# Riboflavin synthase and a small helical binder: a residue-by-residue story

Our target today is riboflavin synthase, the enzyme that makes vitamin B2 in the last step of its biosynthesis. Against it we have a minibinder of 79 residues. Nothing here was measured in a lab: the structures are computed, and a prediction model's own judgement of the interface decided each effect.

Target sequence: MFTGIIEELGSLLSIKKGGEAFQLNVKANKVLGDVKLGDSINTNGVCLTVVDFSRDRFRADVMPETLRKSNLGDLQIGDAVNLERAMAIGDRFGGHMVSGHIDGMGKISKYRKEKNATWIRIDCDKSLLRYIVPKGSIAIDGTSLTVATVDHKGFEVSIIPLTGEETTLLRKPLGAMVNLECDMVGKYIEKFMSTSKEASPAEGEASNKPSGTKNEGLTLERLKQLGY

Starting binder sequence: MSEKEKELFAQAQFIWKELQGDVKFLEKLVKKHHNHGSVRHFKEQIEFRKEVAEMLKEIKDKSPFNEELYKKVEKKLNQ

Predicted complex (target, then binder):
């Protein structure tokens, strides 16, 4: 499990086929300080298992499907990658911000500067957008960020200079693919909204029963104010 | 109470409890990583999760089965 805090920018050293898997070698330093064989390192949001390492690099085996379904398959030698170590067992206590299992990819379609921030627009499939909500969280290449806006084609996030320094997000060209992992809270809310539509369309349609709890809890109107 | 209404109450209680745990976790991350760019994001997520939890509070508090239903849903979702 991961936090979505990028600890280090690594770089790709090589991709080689090795049996049924591909072997990625990644240059790194900080995330290797306490590394052991079998540890997990989130690499652009993809949880990879360390099968070999030295002082300044690690190797992970990646299945062909993972390369096809993530931007790891688009990497060239020298490309920067976002790295985060898995949380220690003693640090877990019920929160899961980033799993390291991406839900899909998006495409960077626009950058624009506004004062001290850079806005990134990411276009992605409707199957992901159903879980992406304004003010909610999204992991982009393993970096957890707050969703600012969402529409039928994509969403936007705002990057402050420090985050731009700490991650690859402002270094990518337009059209670049990014790995996306949706927030579990967004998935829970989507499921709740789906169940609500099935259970009680008549409750909102002027039933004779008073709806004294109409605005006392989670309602469709309040969820729409949050962008659901 | 219909089966779908019982399911909605169980989902609301589950989500509310998950949000409380998330807020505690995010508060620890803010303290631990106070100089990291992610702190802005975590503070925004603390506020967001508190807002959603408050909206769910009325459902959670009014359910006559809140504790038992919550535990049942929690077990199913944690398997």
């Amino acid at each position: 499990m991961f936090t979505g805090i990028i600890e280090e920018l690594g770089s790709l050293l090589s991709i080689k086929k090795g049996g049924e898997a591909f072997q990625l070698n990644v240059k790194a330093n900080k995330v290797l300080g306490d590394v052991k064989l079998g540890d997990s390192i989130n690499t652009n949001g993809v949880c990879l298992t360390v099968v070999d390492f030295s002082r300044d690099r690690f190797r992970a085996d990646v299945m062909p499907e993972t390369l096809r379904k993530s931007n790891l398959g688009d990497l060239q030698i020298g490309d920067a990658v976002n790295l985060e170590r898995a949380m220690a067992i003693g640090d877990r206590f019920g929160g899961h911000m980033v799993s390291g299992h991406i839900d899909g990819m998006g495409k960077i379609s626009k950058y624009r500067k506004e004062k001290n921030a850079t806005w990134i627009r990411i276009d992605c499939d409707k199957s992901l957008l159903r879980y992406i909500v304004p003010k909610g969280s999204i992991a982009i290449d393993g970096t957890s960020l707050t969703v600012a806006t969402v529409d039928h084609k994509g969403f936007e996030v705002s990057i402050i200079p420090l985050t731009g320094e700490e991650t690859t997000l402002l270094r990518k060209p337009l059209g670049a693919m990014v790995n996306l992992e949706c927030d579990m809270v967004g998935k829970y809310i989507e499921k709740f909204m789906s169940t609500s539509k099935e259970a009680s369309p008549a409750e909102g349609e002027a039933s004779n029963k008073p709806s004294g709890t109409k605005n006392e809890g989670l309602t469709l109107e309040r969820l729409k104010q949050l962008g659901y | 109470m219909s089966e779908k209404e019982k399911e909605l109450f169980a989902q609301a209680q589950f989500i509310w409890k998950e949000l409380q745990g998330d807020v505690k976790f995010l508060e620890k991350l803010v303290k631990k990583h106070h100089n990291h760019g992610s702190v802005r994001h975590f503070k925004e997520q603390i506020e967001f999760r508190k807002e959603v939890a408050e909206m769910l509070k009325e459902i959670k508090d009014k359910s006559p089965f809140n504790e038992e239903l919550y535990k049942k849903v929690e077990k199913k979702l944690n398997q």

The site is a mixed surface. Target helices supply greasy and aromatic residues, among them Val185, Tyr188, Ile189 and Phe192, beside charged ones such as Glu166, Lys191 and Glu198. Strands add Lys135, Gly136, Ser137 and Thr146, and loops add Ile5, Met87, Met97 and Asp183.

The binder covers this surface mainly with its first two helices. In each round an edit was made to the working design, meaning the best binder so far, and the result was compared with it.

## Round 1: p.Phe25Pro

This edit fell in the binder's first helix, and it probably impaired binding. Phe25 had rested against the target's Met87 and Gly95. Pro25 made only light contact with Phe93 and Gly94, the predicted pose moved, and binder Lys4 lost its salt bridge to target Glu198. Proline disrupts helices, which may be why the damage reached beyond one side chain. The starting binder stayed the working design.

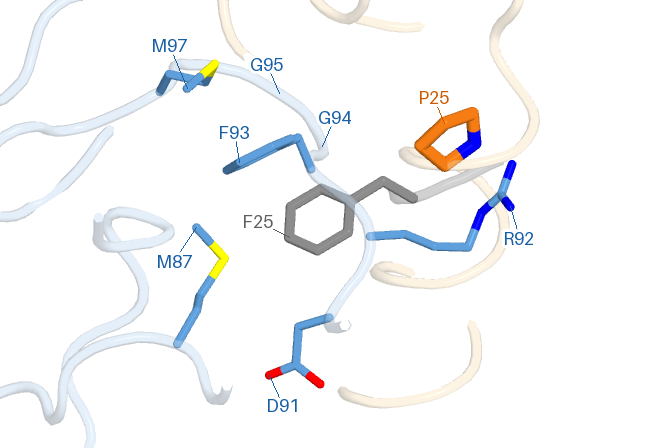
Close-up of p.Phe25Pro, with the old side chain in gray, the new one in orange and target residues, including Met87, Phe93 and Gly95, in blue. Only one of the repeated predictions is pictured each time, with dashes for its possible hydrogen bonds; the description keeps to bonds found in a majority of the models.

## Round 2: p.Phe48Ile

With this edit in the second helix, the binder was predicted to associate with the target about as readily as the working design. Phe48 had covered the target's Lys135 and Gly136; Ile48 kept only Lys135. The pose moved, and contacts were both won and lost elsewhere. Isoleucine is smaller but still greasy, which may have been enough here. The edit was not carried forward.

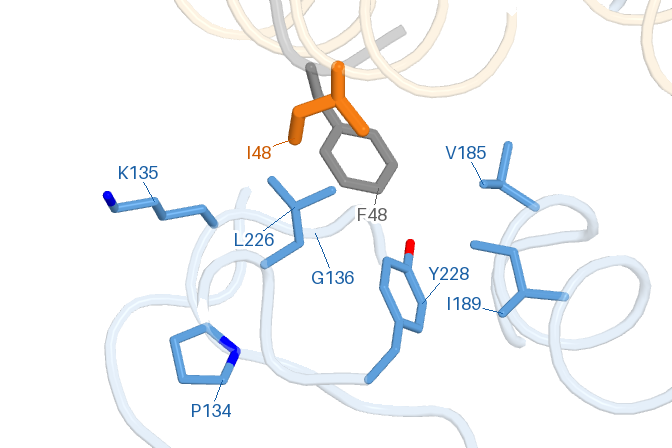
Close-up of p.Phe48Ile, with target residues including Lys135, Gly136 and Leu226.

## Round 3: p.Phe14Ala

According to the structural model, this first-helix edit left binding to the target essentially unaffected. Phe14 had sat against target Tyr188, a pairing of two aromatic rings, and the small Ala14 kept no lasting contact. Meanwhile binder Phe48 reached target Val185 in a shifted pose. Such new contacts may have offset the lost ring, though that cannot be proved from the contacts alone. The working design stayed as it was.

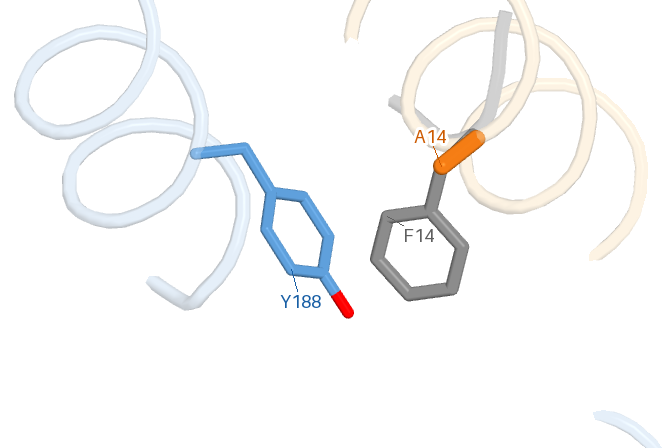
Close-up of p.Phe14Ala, with target residue Tyr188.

## Round 4: p.Arg49Lys

The model suggested that this second-helix edit left affinity for the target higher than before, a plain gain. Arg49 had formed a salt bridge with target Asp183, and Lys49 formed it too, since both side chains are positively charged. The local contact therefore doesn't explain the gain. The pose also moved, bringing binder Phe9 to target Glu216 and binder Ile15 to target Ile189, which may have helped. Lys49 was carried forward into the new working design.

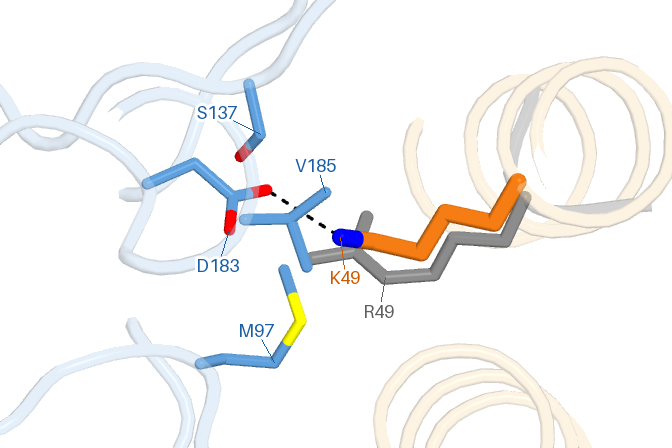
Close-up of p.Arg49Lys, with target residues including Asp183 and Val185.

## Round 5: p.Phe25Tyr

We return to position 25, now with Lys49 in place. In comparison to the working design, the binder carrying this edit showed no clear change in predicted affinity. Phe25 had touched the target's Thr3, Met87, Gly95 and Met97; Tyr25 held on to the two methionines. Tyrosine keeps the aromatic ring and adds a hydroxyl, so a similar fit is plausible. The edit was not kept.

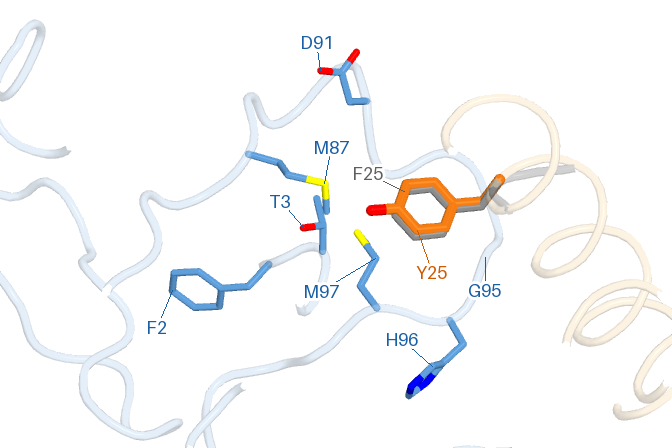
Close-up of p.Phe25Tyr, with target residues including Met87, Gly95 and Met97.

## Round 6: p.Phe25Leu

Same position, and this edit probably made no real difference to binding. Leu25 retained only Met97 of the four target residues Phe25 had touched. Nearby, binder Glu18 and Asp22 gained hydrogen bonds to target His96, Asp22 to its backbone. Leucine is greasy without being aromatic, so the ring itself may not be essential here. Phe25 remained.

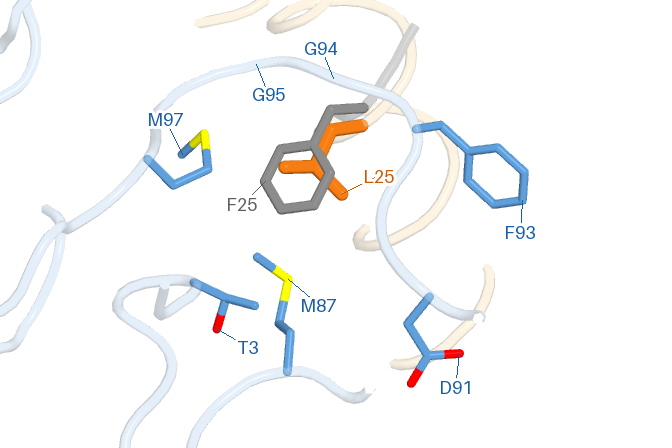
Close-up of p.Phe25Leu, with target residues including Met87, Gly95 and Met97.

## Round 7: p.Glu7Gln

This edit near the start of the first helix was predicted to make the binder associate with the target much less readily than the working design. Yet Glu7 and Gln7 both lay against target Thr195. Farther off, binder Phe9 lost target Glu216, and Phe48 lost target Val133. The swap removes a negative charge while hardly altering size, so charge may matter, but the contacts don't show how. Glu7 stayed.

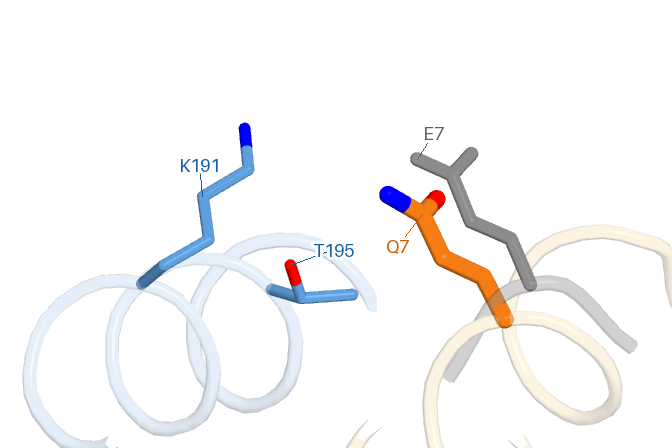
Close-up of p.Glu7Gln, with target residues Lys191 and Thr195.

## Round 8: p.Leu8Tyr

We move to the very next residue. According to the structural model, this edit left binding to the target about where it was. Leu8 had covered the target's Phe192, Thr195 and Ser196; Tyr8 kept Phe192 and Ser196. Binder Lys4 lost its salt bridge with target Glu198, while binder Ala12 gained contact with Phe192. An aromatic ring can still cover a greasy neighbor, which may explain the tolerance. Leu8 was retained.

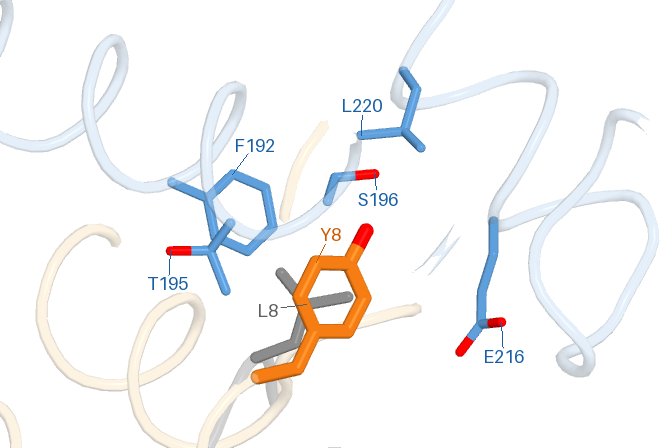
Close-up of p.Leu8Tyr, with target residues including Phe192, Thr195 and Ser196.

## Round 9: p.Gln11Met

The model suggested that this first-helix edit left affinity for the target higher than before, again a plain gain. Gln11 had touched target Phe192 and Thr195 and had a hydrogen bond to Thr195. Met11 gave up that bond but kept both contacts. A nonpolar side chain probably suits the aromatic Phe192 better than a polar amide does. Met11 joined Lys49 in the new working design.

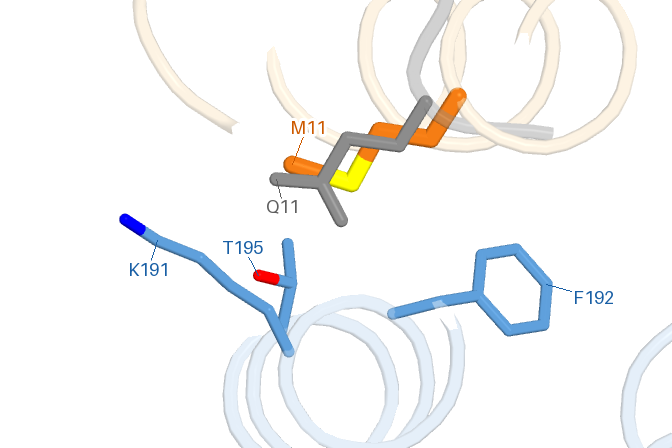
Close-up of p.Gln11Met, with target residues Lys191, Phe192 and Thr195.

## Round 10: p.Phe25Tyr

Here is an edit we have met before, now tried with Met11 present. In comparison to the working design, the binder carrying it showed no clear change in predicted affinity. Phe25 had touched target Met87 and Met97; Tyr25 touched both and added Phe93. One aromatic ring replacing another is a mild change, in keeping with the result. Phe25 stayed in place.

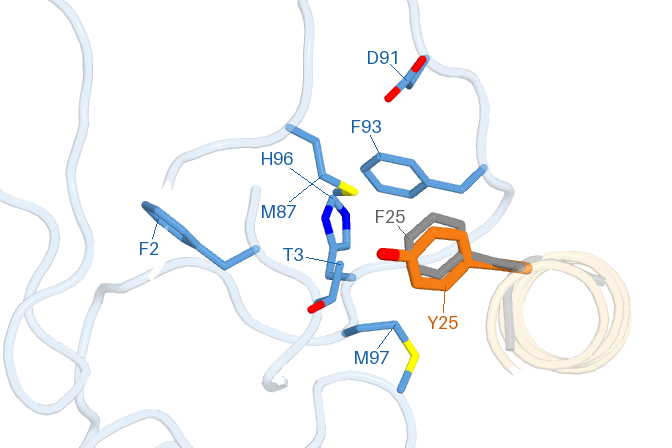
Close-up of p.Phe25Tyr, with target residues including Met87, Phe93 and Met97.

## Round 11: p.Glu51Arg

This second-helix edit probably made little or no difference to binding. In the working design Glu51 only grazed target Leu226. Arg51 came near target Lys135, and two positive charges repel. Still, binder Ile59 regained target Phe192, and the net effect was close to nil, perhaps because position 51 contributed little to begin with. Glu51 was kept.

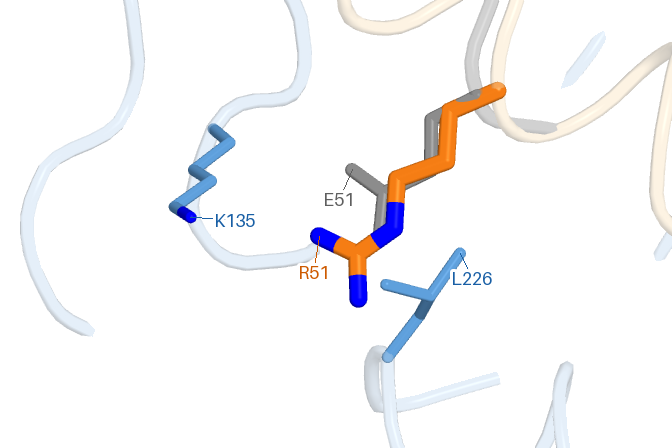
Close-up of p.Glu51Arg, with target residues Lys135 and Leu226.

## Round 12: p.His36Asn

In the loop between the first two helices, this edit was predicted to let the binder associate with the target about as readily as before. His36 had touched target Ile5 and hydrogen-bonded to target Glu166. Asn36 lost Ile5 but kept the bond to Glu166, as a smaller polar side chain can. That surviving bond may account for the tolerance. His36 remained.

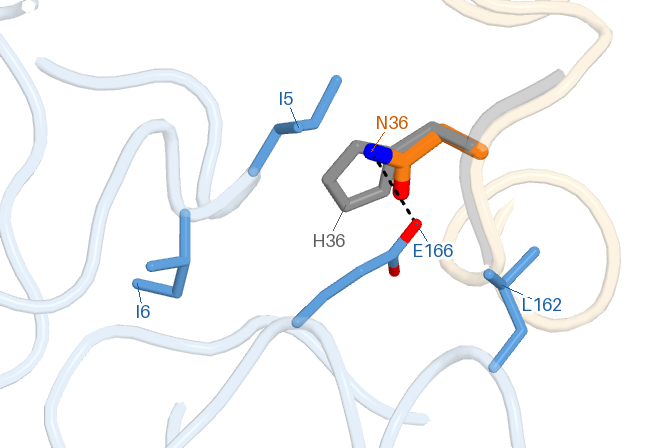
Close-up of p.His36Asn, with target residues including Ile5 and Glu166.

## Round 13: p.Lys76Leu

According to the structural model, this edit in the third helix strongly decreased binding to the target. Lys76 had only brushed target Lys191, and Leu76 kept no lasting contact at all. Elsewhere, binder Glu18 lost target Tyr188 and Phe48 lost target Leu226, while Met11 gained Lys191. The edit trades a positive charge for a greasy side chain, but the contacts don't explain so large a loss. Lys76 stayed.

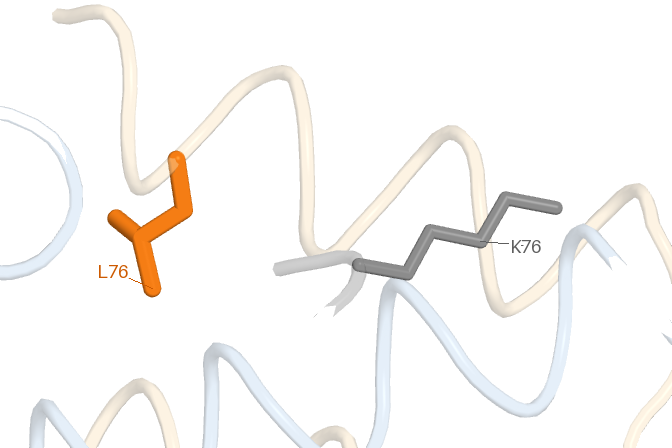
Close-up of p.Lys76Leu, with the old binder laid onto the new pose and no target residue close enough to be drawn.

## Round 14: p.Phe9Arg

The model suggested that this first-helix edit left affinity for the target roughly where it was. Phe9 had rested against target Glu216, whereas Arg9 touched it only lightly. Opposite charges attract, but no salt bridge appeared, so any benefit from the new charge was probably small. Phe9 was not replaced.

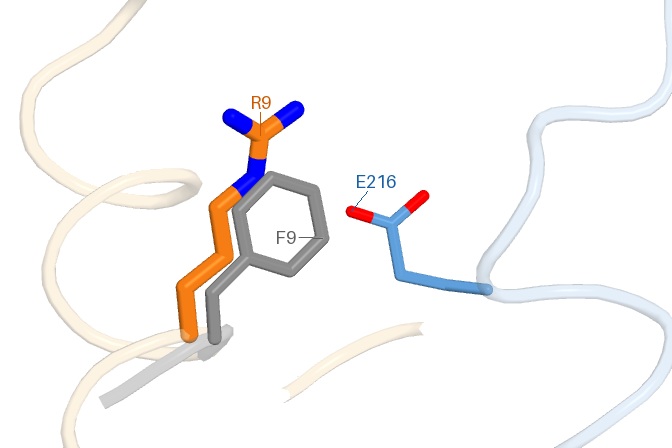
Close-up of p.Phe9Arg, with target residue Glu216.

## Round 15: p.Phe25Ala

Position 25 once more. In comparison to the working design, the binder carrying this edit showed no clear change in predicted affinity. Phe25 had touched target Met87 and Met97; the much smaller Ala25 only grazed Met97. Binder His41 gained a hydrogen bond to target Ser137, which may have made up for some of the loss. Phe25 stayed.

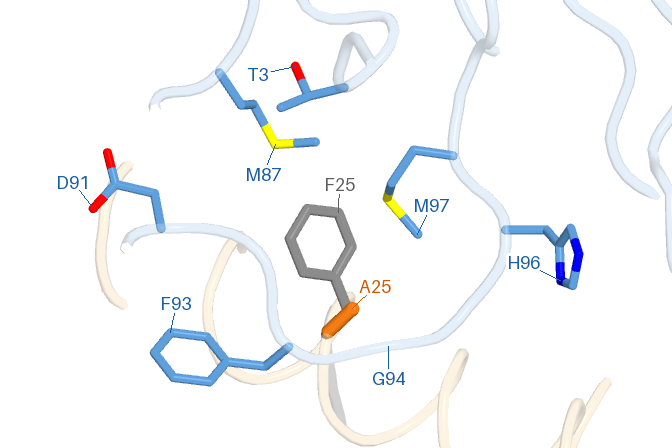
Close-up of p.Phe25Ala, with target residues including Met87, Phe93 and Met97.

## Round 16: p.Glu44His

This second-helix edit probably made no clear difference to binding. Both Glu44 and His44 made only slight contact with target Thr146, and binder His36 gained target Leu162. A side chain so loosely engaged may simply have little influence. Glu44 was kept.

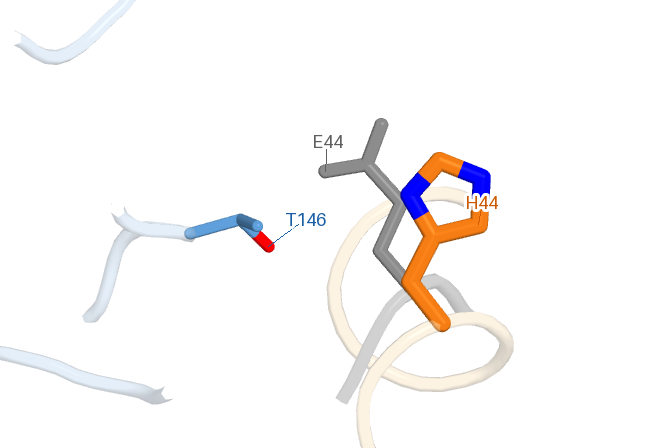
Close-up of p.Glu44His, with target residue Thr146.

## The best design

The overall best was the working design from round 9: the starting binder plus p.Arg49Lys and p.Gln11Met. It was predicted to bind far better than the start.

Final binder sequence: MSEKEKELFAMAQFIWKELQGDVKFLEKLVKKHHNHGSVRHFKEQIEFKKEVAEMLKEIKDKSPFNEELYKKVEKKLNQ

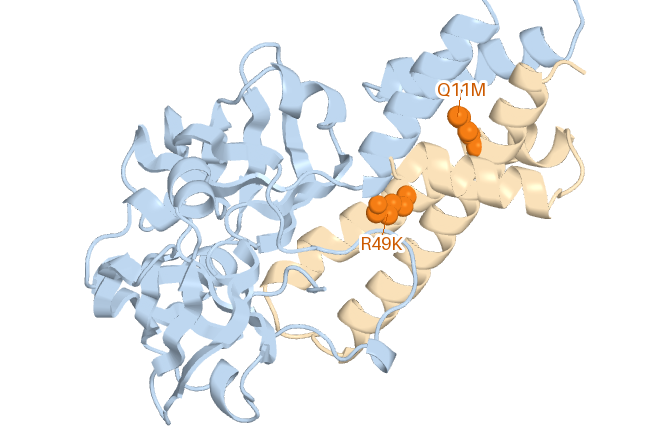
The whole final complex, with the target in pale blue, the binder in pale orange and the side chains that differ from the start as orange spheres.

## What this target wants from a binder

The predictions favor a nonpolar side chain at binder position 11, where methionine did better than glutamine against target Phe192 and Thr195. At position 49 they favor lysine over arginine. Both pair with target Asp183, so the positive charge looks suitable, but the reason for lysine's edge is unresolved.

Position 25 faces target Met87 and Met97. It accepted tyrosine, leucine and alanine, so its bulk looks dispensable; what to avoid is proline, which was predicted to hurt. Phe14 and Phe48 also tolerated smaller greasy residues, though each was tested only once, in the starting binder.

Position 8 can be leucine or tyrosine over target Phe192. At position 36, a polar side chain that keeps the bond to target Glu166 seems sufficient. Positions 9, 44 and 51 accepted the single change tried at each, so they look like poor places to seek large gains.

Finally, the predictions favor keeping Glu7 and Lys76. Losing either charge came with a large predicted loss that local contacts could not explain, a reminder that a quiet-looking position can still matter. Other contacts in the final model, such as Lys4 with target Glu198 and His41 with target Thr146, look sensible but were never tested by an edit of their own.